Our target is HicA, the toxin of a bacterial toxin–antitoxin pair. The site we are looking at brings together parts of its helices, a short stretch of strand and the loops around them.

Here is the target: MKEITEDIAMLQQRIASIKFNELVRICDRWFGNPRINGGSHRVYAMPWPGDPRVNIQQGRGNTAKAYQVKQVIDALSRLEGQHGSA

And here is the starting binder, a nanobody of 123 residues: QVQLVETGGGLVQAGGSLRLSCVASGGIGEIYNMGWFRQAPGKERDFVAGIGTNGYNIYYQDSVKGRFTISRDNAKNTVYLQMNSLKPEDTAVYYCKATVESEDDPDGEVDVWGRGTLVTVSS

Here is the predicted structure of the unmutated complex.
Amino acid sequence: MKEITEDIAMLQQRIASIKFNELVRICDRWFGNPRINGGSHRVYAMPWPGDPRVNIQQGRGNTAKAYQVKQVIDALSRLEGQHGSA
Amino acid sequence: QVQLVETGGGLVQAGGSLRLSCVASGGIGEIYNMGWFRQAPGKERDFVAGIGTNGYNIYYQDSVKGRFTISRDNAKNTVYLQMNSLKPEDTAVYYCKATVESEDDPDGEVDVWGRGTLVTVSS
């Protein structure tokens, strides 16, 4: 199983270049099943109240939006901190 | 519409354990997230723990981490809170929350709350 730290590091290096379907695979792995809104938004419920929130939307040509990638990184980092050193 | 019922509250001595349960029923829509909040007398309702649809999407308030464990049985639409090493400051009404699909806004979510269960921890 791929560790969350590896996914975080990869995303940090590829904020501007990651493809949408790769981002989806990471989000599904760590956040579970999304709600898919009619306009192709994938909304992931977080286990905490408030921010960060994770909502990702496919851009042109299987692209991901950089600010959404940053939101995913922030949420994964919070989960990592919850599970890492106890 | 989804309804939540909490059970398992009671009186326990400090250092003791309790297991809370919350059963969701009545709704057809997806339940995206479930969790526990608590409210002590005279205080605002505080987040305790949350859990998503998978086993990794879990988060605890710092003051309960290591003592409380949240878990979920999707087949029974039930969320649990195992509370160990209880302290008097854990005394509160514990509320179950679920975040569910809004029936009025397909892009929206709504929170549903249970009626609460009282946990009293004596010294």

Every structure and binding effect that follows is computed rather than measured, and may be mistaken. Numbering runs sequentially along each chain, with no antibody scheme.

At the outset, the binder's CDR2 lies across the target's Trp30, Phe31, Pro47 and Leu79. CDR1 and CDR3 meet the target's Arg35, while the framework reaches its Trp48, Pro49 and Gln82. Each step makes substitutions in the best binder so far, the incumbent, and is judged against it.

We begin with Gly55Arg/Asn57Ser/Gly108Leu. In CDR2, Gly55 has no steady partner, while Asn57 hydrogen-bonds to the backbone of the target's Phe31 and Ala45 and rests against Phe31 and Pro47. Gly108, in CDR3, grazes the target's Arg35. With these substitutions, the predicted hold on the target tightens, and all three are kept. Yet the new side chains touch only lightly, Arg55 near the target's His83, Ser57 around its Phe31 and Leu108 near its Arg35, and some neighbouring contacts disappear. The contacts do not explain the gain.

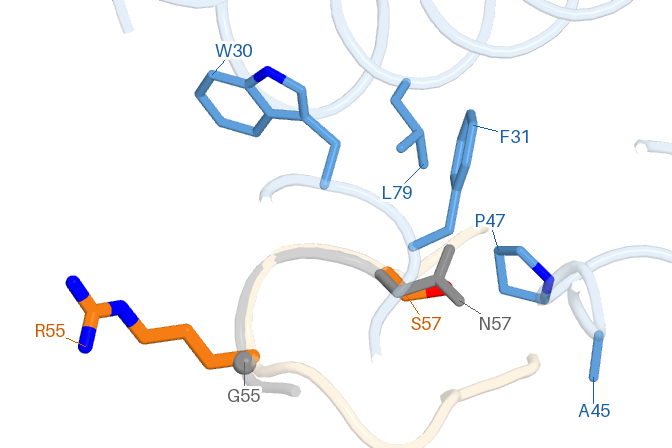
Asn57Ser and Gly55Arg near the target's Trp30, Phe31 and Pro47, with old side chains gray, new ones orange and target residues blue. Each close-up shows one of several predicted models, with close polar atoms joined by dashes; the text counts only contacts that most of the models share.

Next comes Ser57Ile/Tyr59Trp, both in CDR2. Ser57 brushes the target's Trp30, Phe31 and Leu79, and Tyr59 nestles against its Pro47, Trp48, Arg78 and Gln82. With the pair in place, predicted binding falls sharply. No reliable complex emerges; either larger side chain might crowd the site.

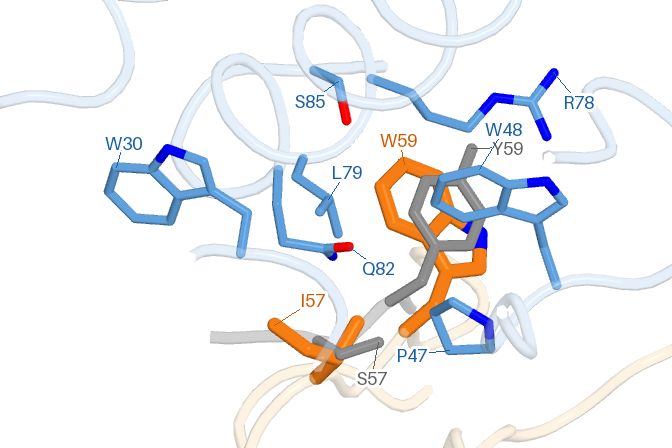
Tyr59Trp and Ser57Ile with the target's Trp30, Pro47, Trp48 and Arg78.

Now take Gly50Asn, at a CDR2 glycine that just reaches the target's Pro47. This substitution sends computed binding far below the incumbent's, and the binder's placement becomes uncertain. Glycine has no side chain, so perhaps there is no room for one here.

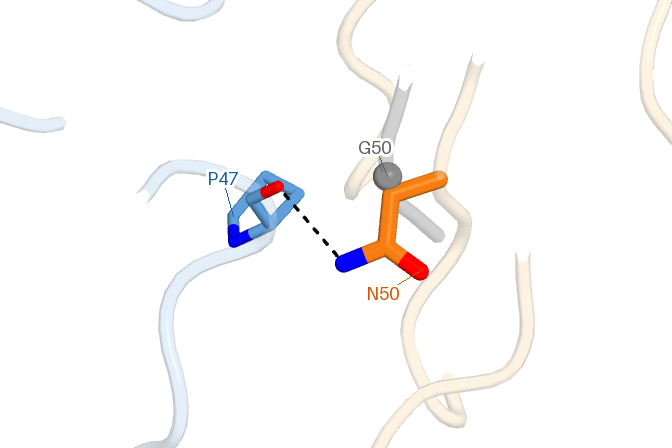
Gly50Asn beside the target's Pro47.

Asn33Ala takes us to CDR1, where the binder's asparagine leans on the target's Ala45 and hydrogen-bonds to the backbone of its Met46. With alanine, the modelled hold tightens, giving a new incumbent. Ala33 only skims those residues, but the binder's Ser57 now settles against the target's Pro47. Trimming the side chain may let the surfaces fit better, or spare a polar amide the cost of shedding water.

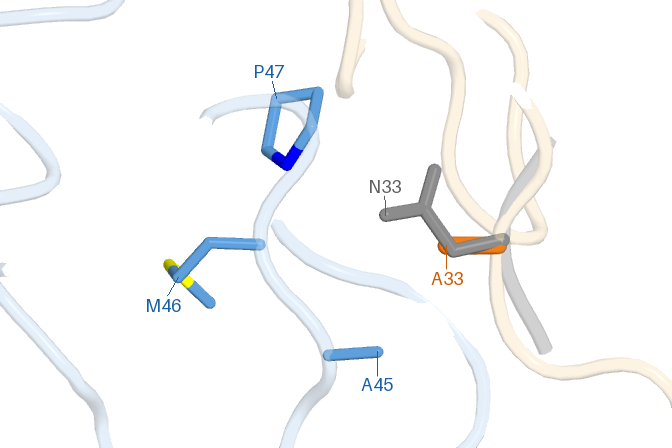
Asn33Ala with the target's Ala45, Met46 and Pro47.

Gly50Asp returns to the glycine at the edge of the target's Pro47. With aspartate in place, expected binding drops steeply, and no dependable arrangement is found. Burying a charge could be costly, but neutral asparagine also fares badly, so size is the simpler inference.

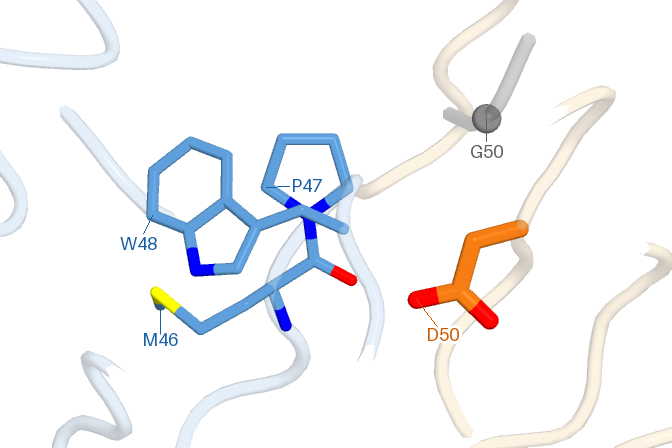
Gly50Asp with the target's Met46, Pro47 and Trp48.

Consider Tyr32Phe/Thr53Val/Tyr56Leu. The binder's Tyr32 lies against the target's Arg35, Thr53 hydrogen-bonds to the backbone of the target's Asn33, and Tyr56 rests on the target's Trp30. Together they bring predicted binding down. Phe32 and Leu56 keep the same partners, while Val53 trades the hydrogen bond for contact with the target's Gly32. Each substitution removes a hydroxyl, and that lost bond is a plausible cost, though we cannot separate the three.

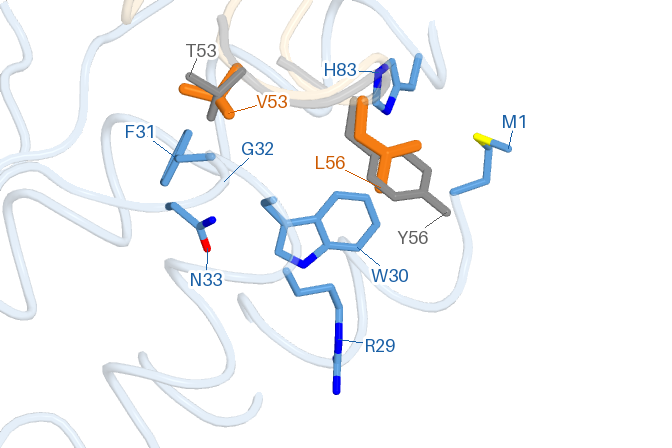
Tyr56Leu and Thr53Val with the target's Trp30, Gly32 and Asn33.

In Gly50Ile/Thr53Ser/Leu108Ser, we change the light contacts with the target's Pro47 and Arg35, at positions 50 and 108, and the threonine bonded to the target's Asn33 backbone. The predicted hold loosens greatly. There is no trustworthy structure to read, but the earlier results make position 50 the main suspect.

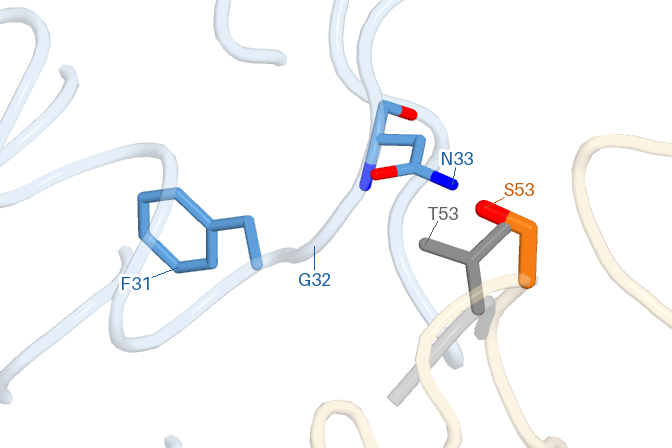
Thr53Ser, laid onto the earlier design's pose, with the target's Phe31, Gly32 and Asn33.

We move to Ala33Val/Gly50Trp/Ser57Met. Ala33 skims the target's Ala45 and Met46, Gly50 grazes its Pro47, and Ser57 sits against that same proline. With these in place, computed binding falls a long way, and the complex is poorly defined. All three add bulk around one target loop, which probably cannot accommodate it.

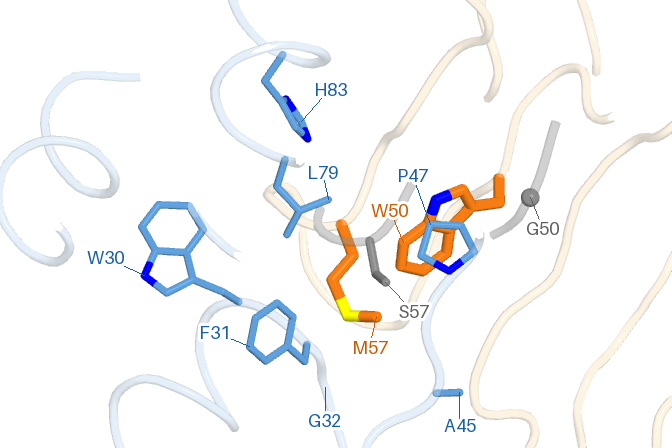
Ser57Met and Gly50Trp with the target's Phe31, Ala45 and Pro47.

Asn54Thr/Ile58Thr stays within CDR2. Asn54 hydrogen-bonds to the backbone of the target's Arg29 and touches its Gly32, while Ile58 lightly meets its Pro47, Leu79 and Gln82. The pair puts predicted binding below the incumbent's. Thr54 bonds to the target's Trp30 backbone instead, Thr58 keeps the same faint contacts, and the binder's Ser57 slips off the target's Pro47. A small shift of the loop may be responsible.

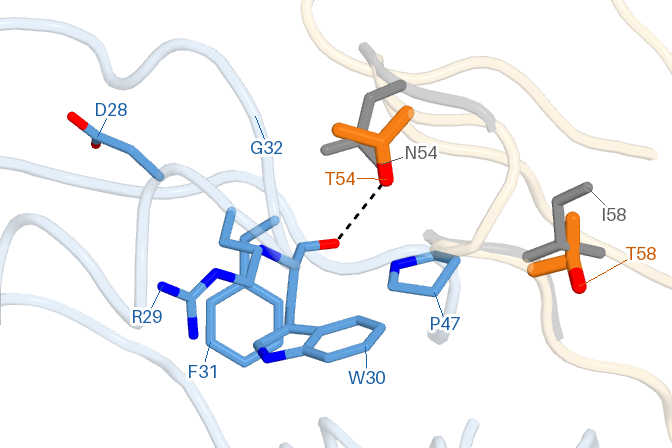
Asn54Thr and Ile58Thr with the target's Arg29, Trp30 and Pro47.

Then we have Ser57Ile alone, replacing the serine against the target's Pro47. The modelled hold loosens markedly. Ile57 does contact the target's Trp30 and Pro47, but the binder's Thr53 and Asn54 lose their bonds to the target backbone, and its Tyr56 leaves Trp30. The branched side chain seems to win local contact by displacing its neighbours.

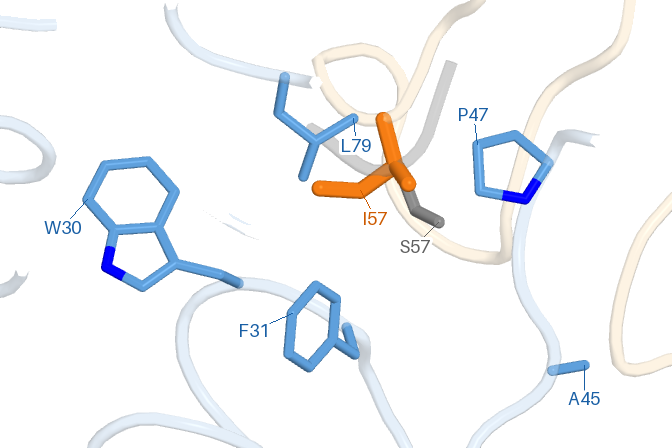
Ser57Ile with the target's Trp30, Phe31 and Pro47.

Gly52Leu/Leu108Glu alters a CDR2 glycine just touching the target's Pro47 and a CDR3 leucine just touching its Arg35. With both in place, predicted binding rises, and both are carried forward. Leu52 fits against the target's Phe31, Met46 and Pro47, a hydrophobic patch well suited to leucine. The binder's Asn54 and Ser57 now bond to the target's Trp30 backbone, and Tyr56 takes over the Arg29 backbone from Asn54, though Thr53 loses its bond and Ser57 leaves the proline. Glu108 remains peripheral, but its charge may complement the target's Arg35. Filling the patch is an attractive explanation, although neither substitution is tested alone.

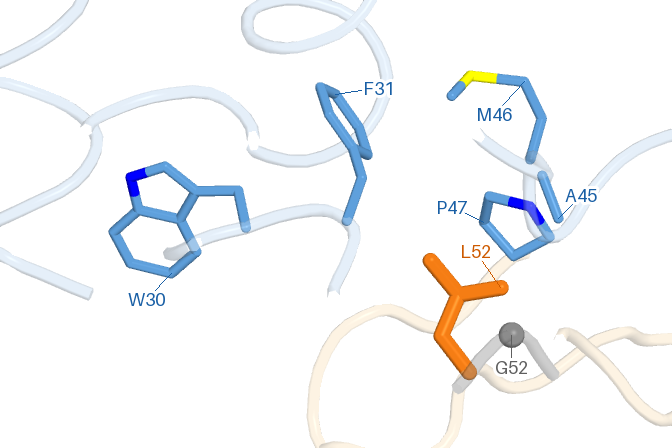
Gly52Leu with the target's Phe31, Met46 and Pro47.

Now for Tyr32Asp/Gly50Arg/Tyr59Ile. Tyr32 lies on the target's Arg35 and Gly50 borders its Pro47. Tyr59 spans the target's Pro47, Trp48, Arg78 and Gln82, hydrogen-bonding to Arg78. Expected binding ends far below the incumbent's, with no credible placement. Losing two aromatic rings could hurt, as could crowding position 50.

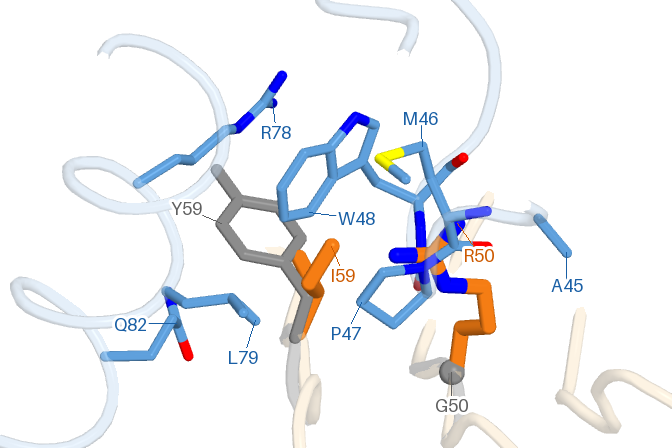
Tyr59Ile and Gly50Arg, laid onto the earlier design's pose, with the target's Pro47, Trp48 and Arg78.

In Glu30Gly/Tyr56Arg/Ser57Leu, the outgoing CDR1 glutamate hydrogen-bonds to the target's Asn33. Tyr56 rests on the target's Trp30 and bonds with its Arg29 and His83, while Ser57 bonds to the Trp30 backbone and touches the target's Leu79. The predicted hold becomes much looser. Gly30 has no steady partner, and Arg56 only brushes the target's Arg29. Leu57 reaches the target's Phe31, Pro47 and Leu79, but the binder's Asn54 and Tyr59 lose their hydrogen bonds. Added hydrophobic contact apparently cannot repay the disrupted network.

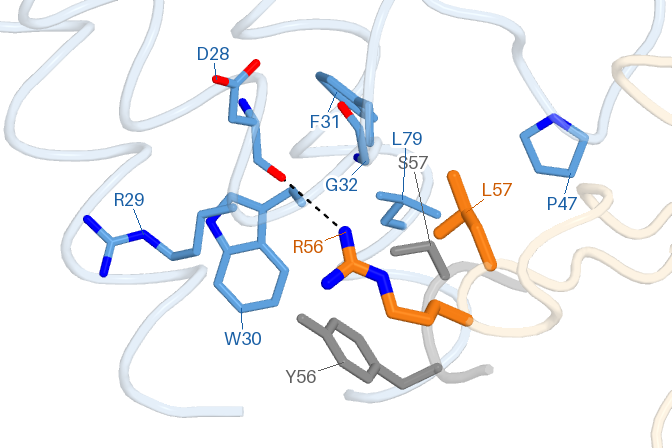
Ser57Leu and Tyr56Arg with the target's Arg29, Trp30, Phe31 and Leu79.

Gly50Asp comes up again, now with Leu52 present and the glycine still grazing the target's Pro47. With it in place, computed binding falls heavily, and the docking is again unreliable. The revised CDR2 seems to offer no more room.

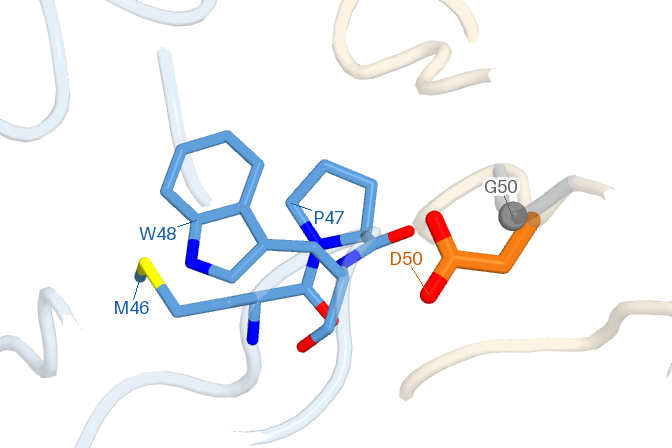
Gly50Asp, laid onto the earlier design's pose, with the target's Met46, Pro47 and Trp48.

Glu30Gly/Ser57Gln/Asp107Asn changes residues hydrogen-bonded, respectively, to the target's Asn33, its Trp30 backbone and its Arg35. Predicted binding lands far under the incumbent's, and no clear complex forms. Asp107 bonds through its own backbone, which asparagine retains, so lost negative charge or a longer side chain at 57 seems a likelier cause.

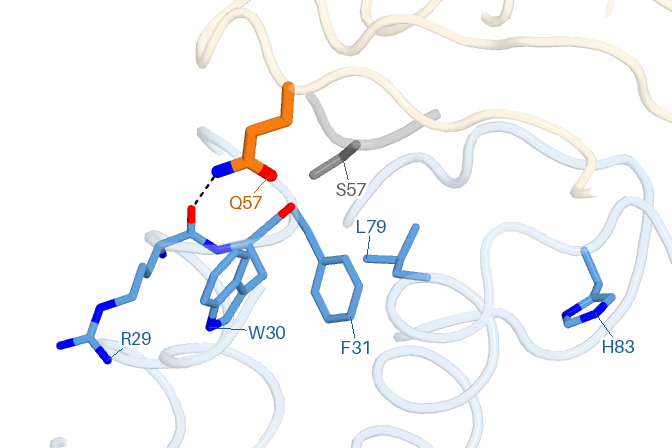
Ser57Gln with the target's Trp30, Phe31 and Leu79.

Take Leu52Ile/Asp107Tyr/Glu109Asp. Leu52 covers the target's Phe31, Met46 and Pro47. Asp107 has its backbone bond to the target's Arg35, and Glu109 lies along that arginine in a salt bridge. The modelled hold weakens substantially. Ile52 keeps the same partners and Asp109 keeps the bridge, but loses the packing, and Tyr107 merely skims the target's Arg35 and Asn37. The binder's Asn54 and Tyr56 also lose their bonds to the target's Trp30 and Arg29. Even conservative swaps may shift these loops, though the tyrosine could equally be responsible.

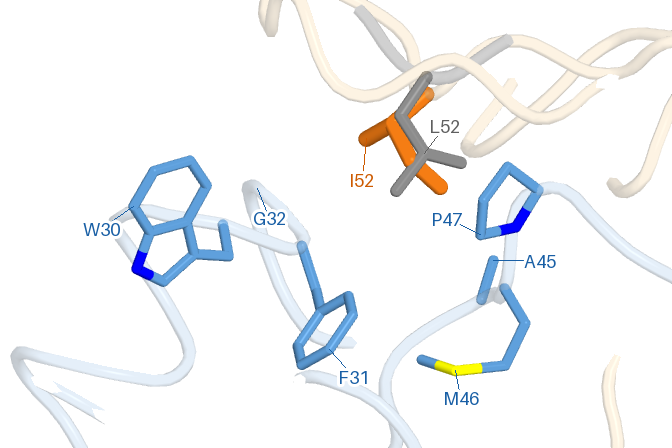
Leu52Ile with the target's Phe31, Met46 and Pro47.

Gly50Arg/Pro106Glu replaces residues lightly touching the target's Pro47 and Arg35, respectively. With them in place, expected binding plunges, leaving the binder's position unresolved. Glutamate might suit a nearby arginine, but any benefit is probably masked by the side chain at 50.

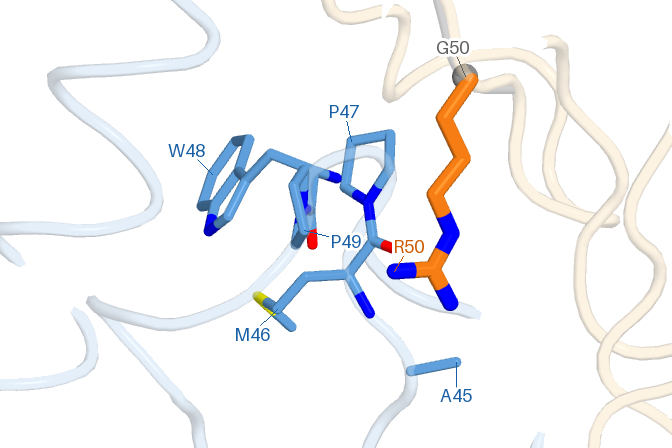
Gly50Arg, laid onto the earlier design's pose, with the target's Met46, Pro47 and Trp48.

Ala33Phe/Asn54Asp changes the alanine beside the target's Ala45 and Met46 and the asparagine bonded to its Trp30 backbone. Predicted binding is far down on the incumbent, without a convincing structure. Phenylalanine may be too large, and aspartate cannot donate a side-chain hydrogen bond to a backbone carbonyl as asparagine can.

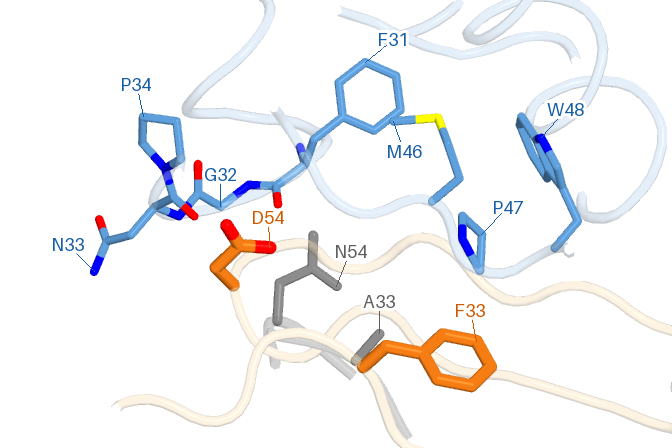
Asn54Asp and Ala33Phe, laid onto the earlier design's pose, with the target's Phe31, Met46 and Pro47.

The best design overall therefore carries Asn33Ala/Gly52Leu/Gly55Arg/Asn57Ser/Gly108Glu. It is predicted to bind far better than the start, with a confidently modelled interface.

Its sequence is: QVQLVETGGGLVQAGGSLRLSCVASGGIGEIYAMGWFRQAPGKERDFVAGILTNRYSIYYQDSVKGRFTISRDNAKNTVYLQMNSLKPEDTAVYYCKATVESEDDPDEEVDVWGRGTLVTVSS

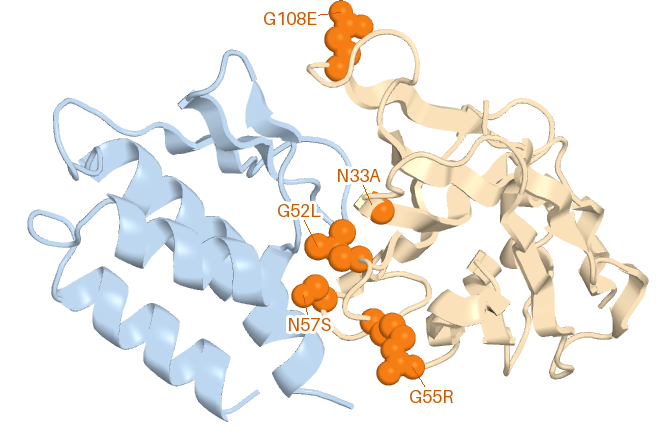
The whole final complex, with the target pale blue, the binder pale orange and side chains that differ from the start as orange spheres.

So what does HicA want from a binder? The predictions favor a close-fitting CDR2, with leucine at 52 on the target's Phe31, Met46 and Pro47, and tyrosines at 56 and 59 against its Trp30 and its Trp48 and Arg78. Asn54 and Ser57 supply compact hydrogen-bonding groups for the target's Trp30 backbone. Around the target's Arg35, the favored binder keeps Tyr32 and an acidic CDR3, with Glu109 making the salt bridge. Its framework adds Phe47 against the target's Trp48 and Pro49, and Tyr60 and Lys65 at the target's Gln82, although these are never varied.

Most of those preferences come from combined substitutions. The clearest lessons, from single ones, favor small residues: glycine at binder position 50, alanine over asparagine at 33, and serine over isoleucine at 57. The predictions argue against any of the side chains tried at 50, against bulk at 57, and against buying hydrophobic contact at the expense of CDR2's hydrogen bonds to the target backbone.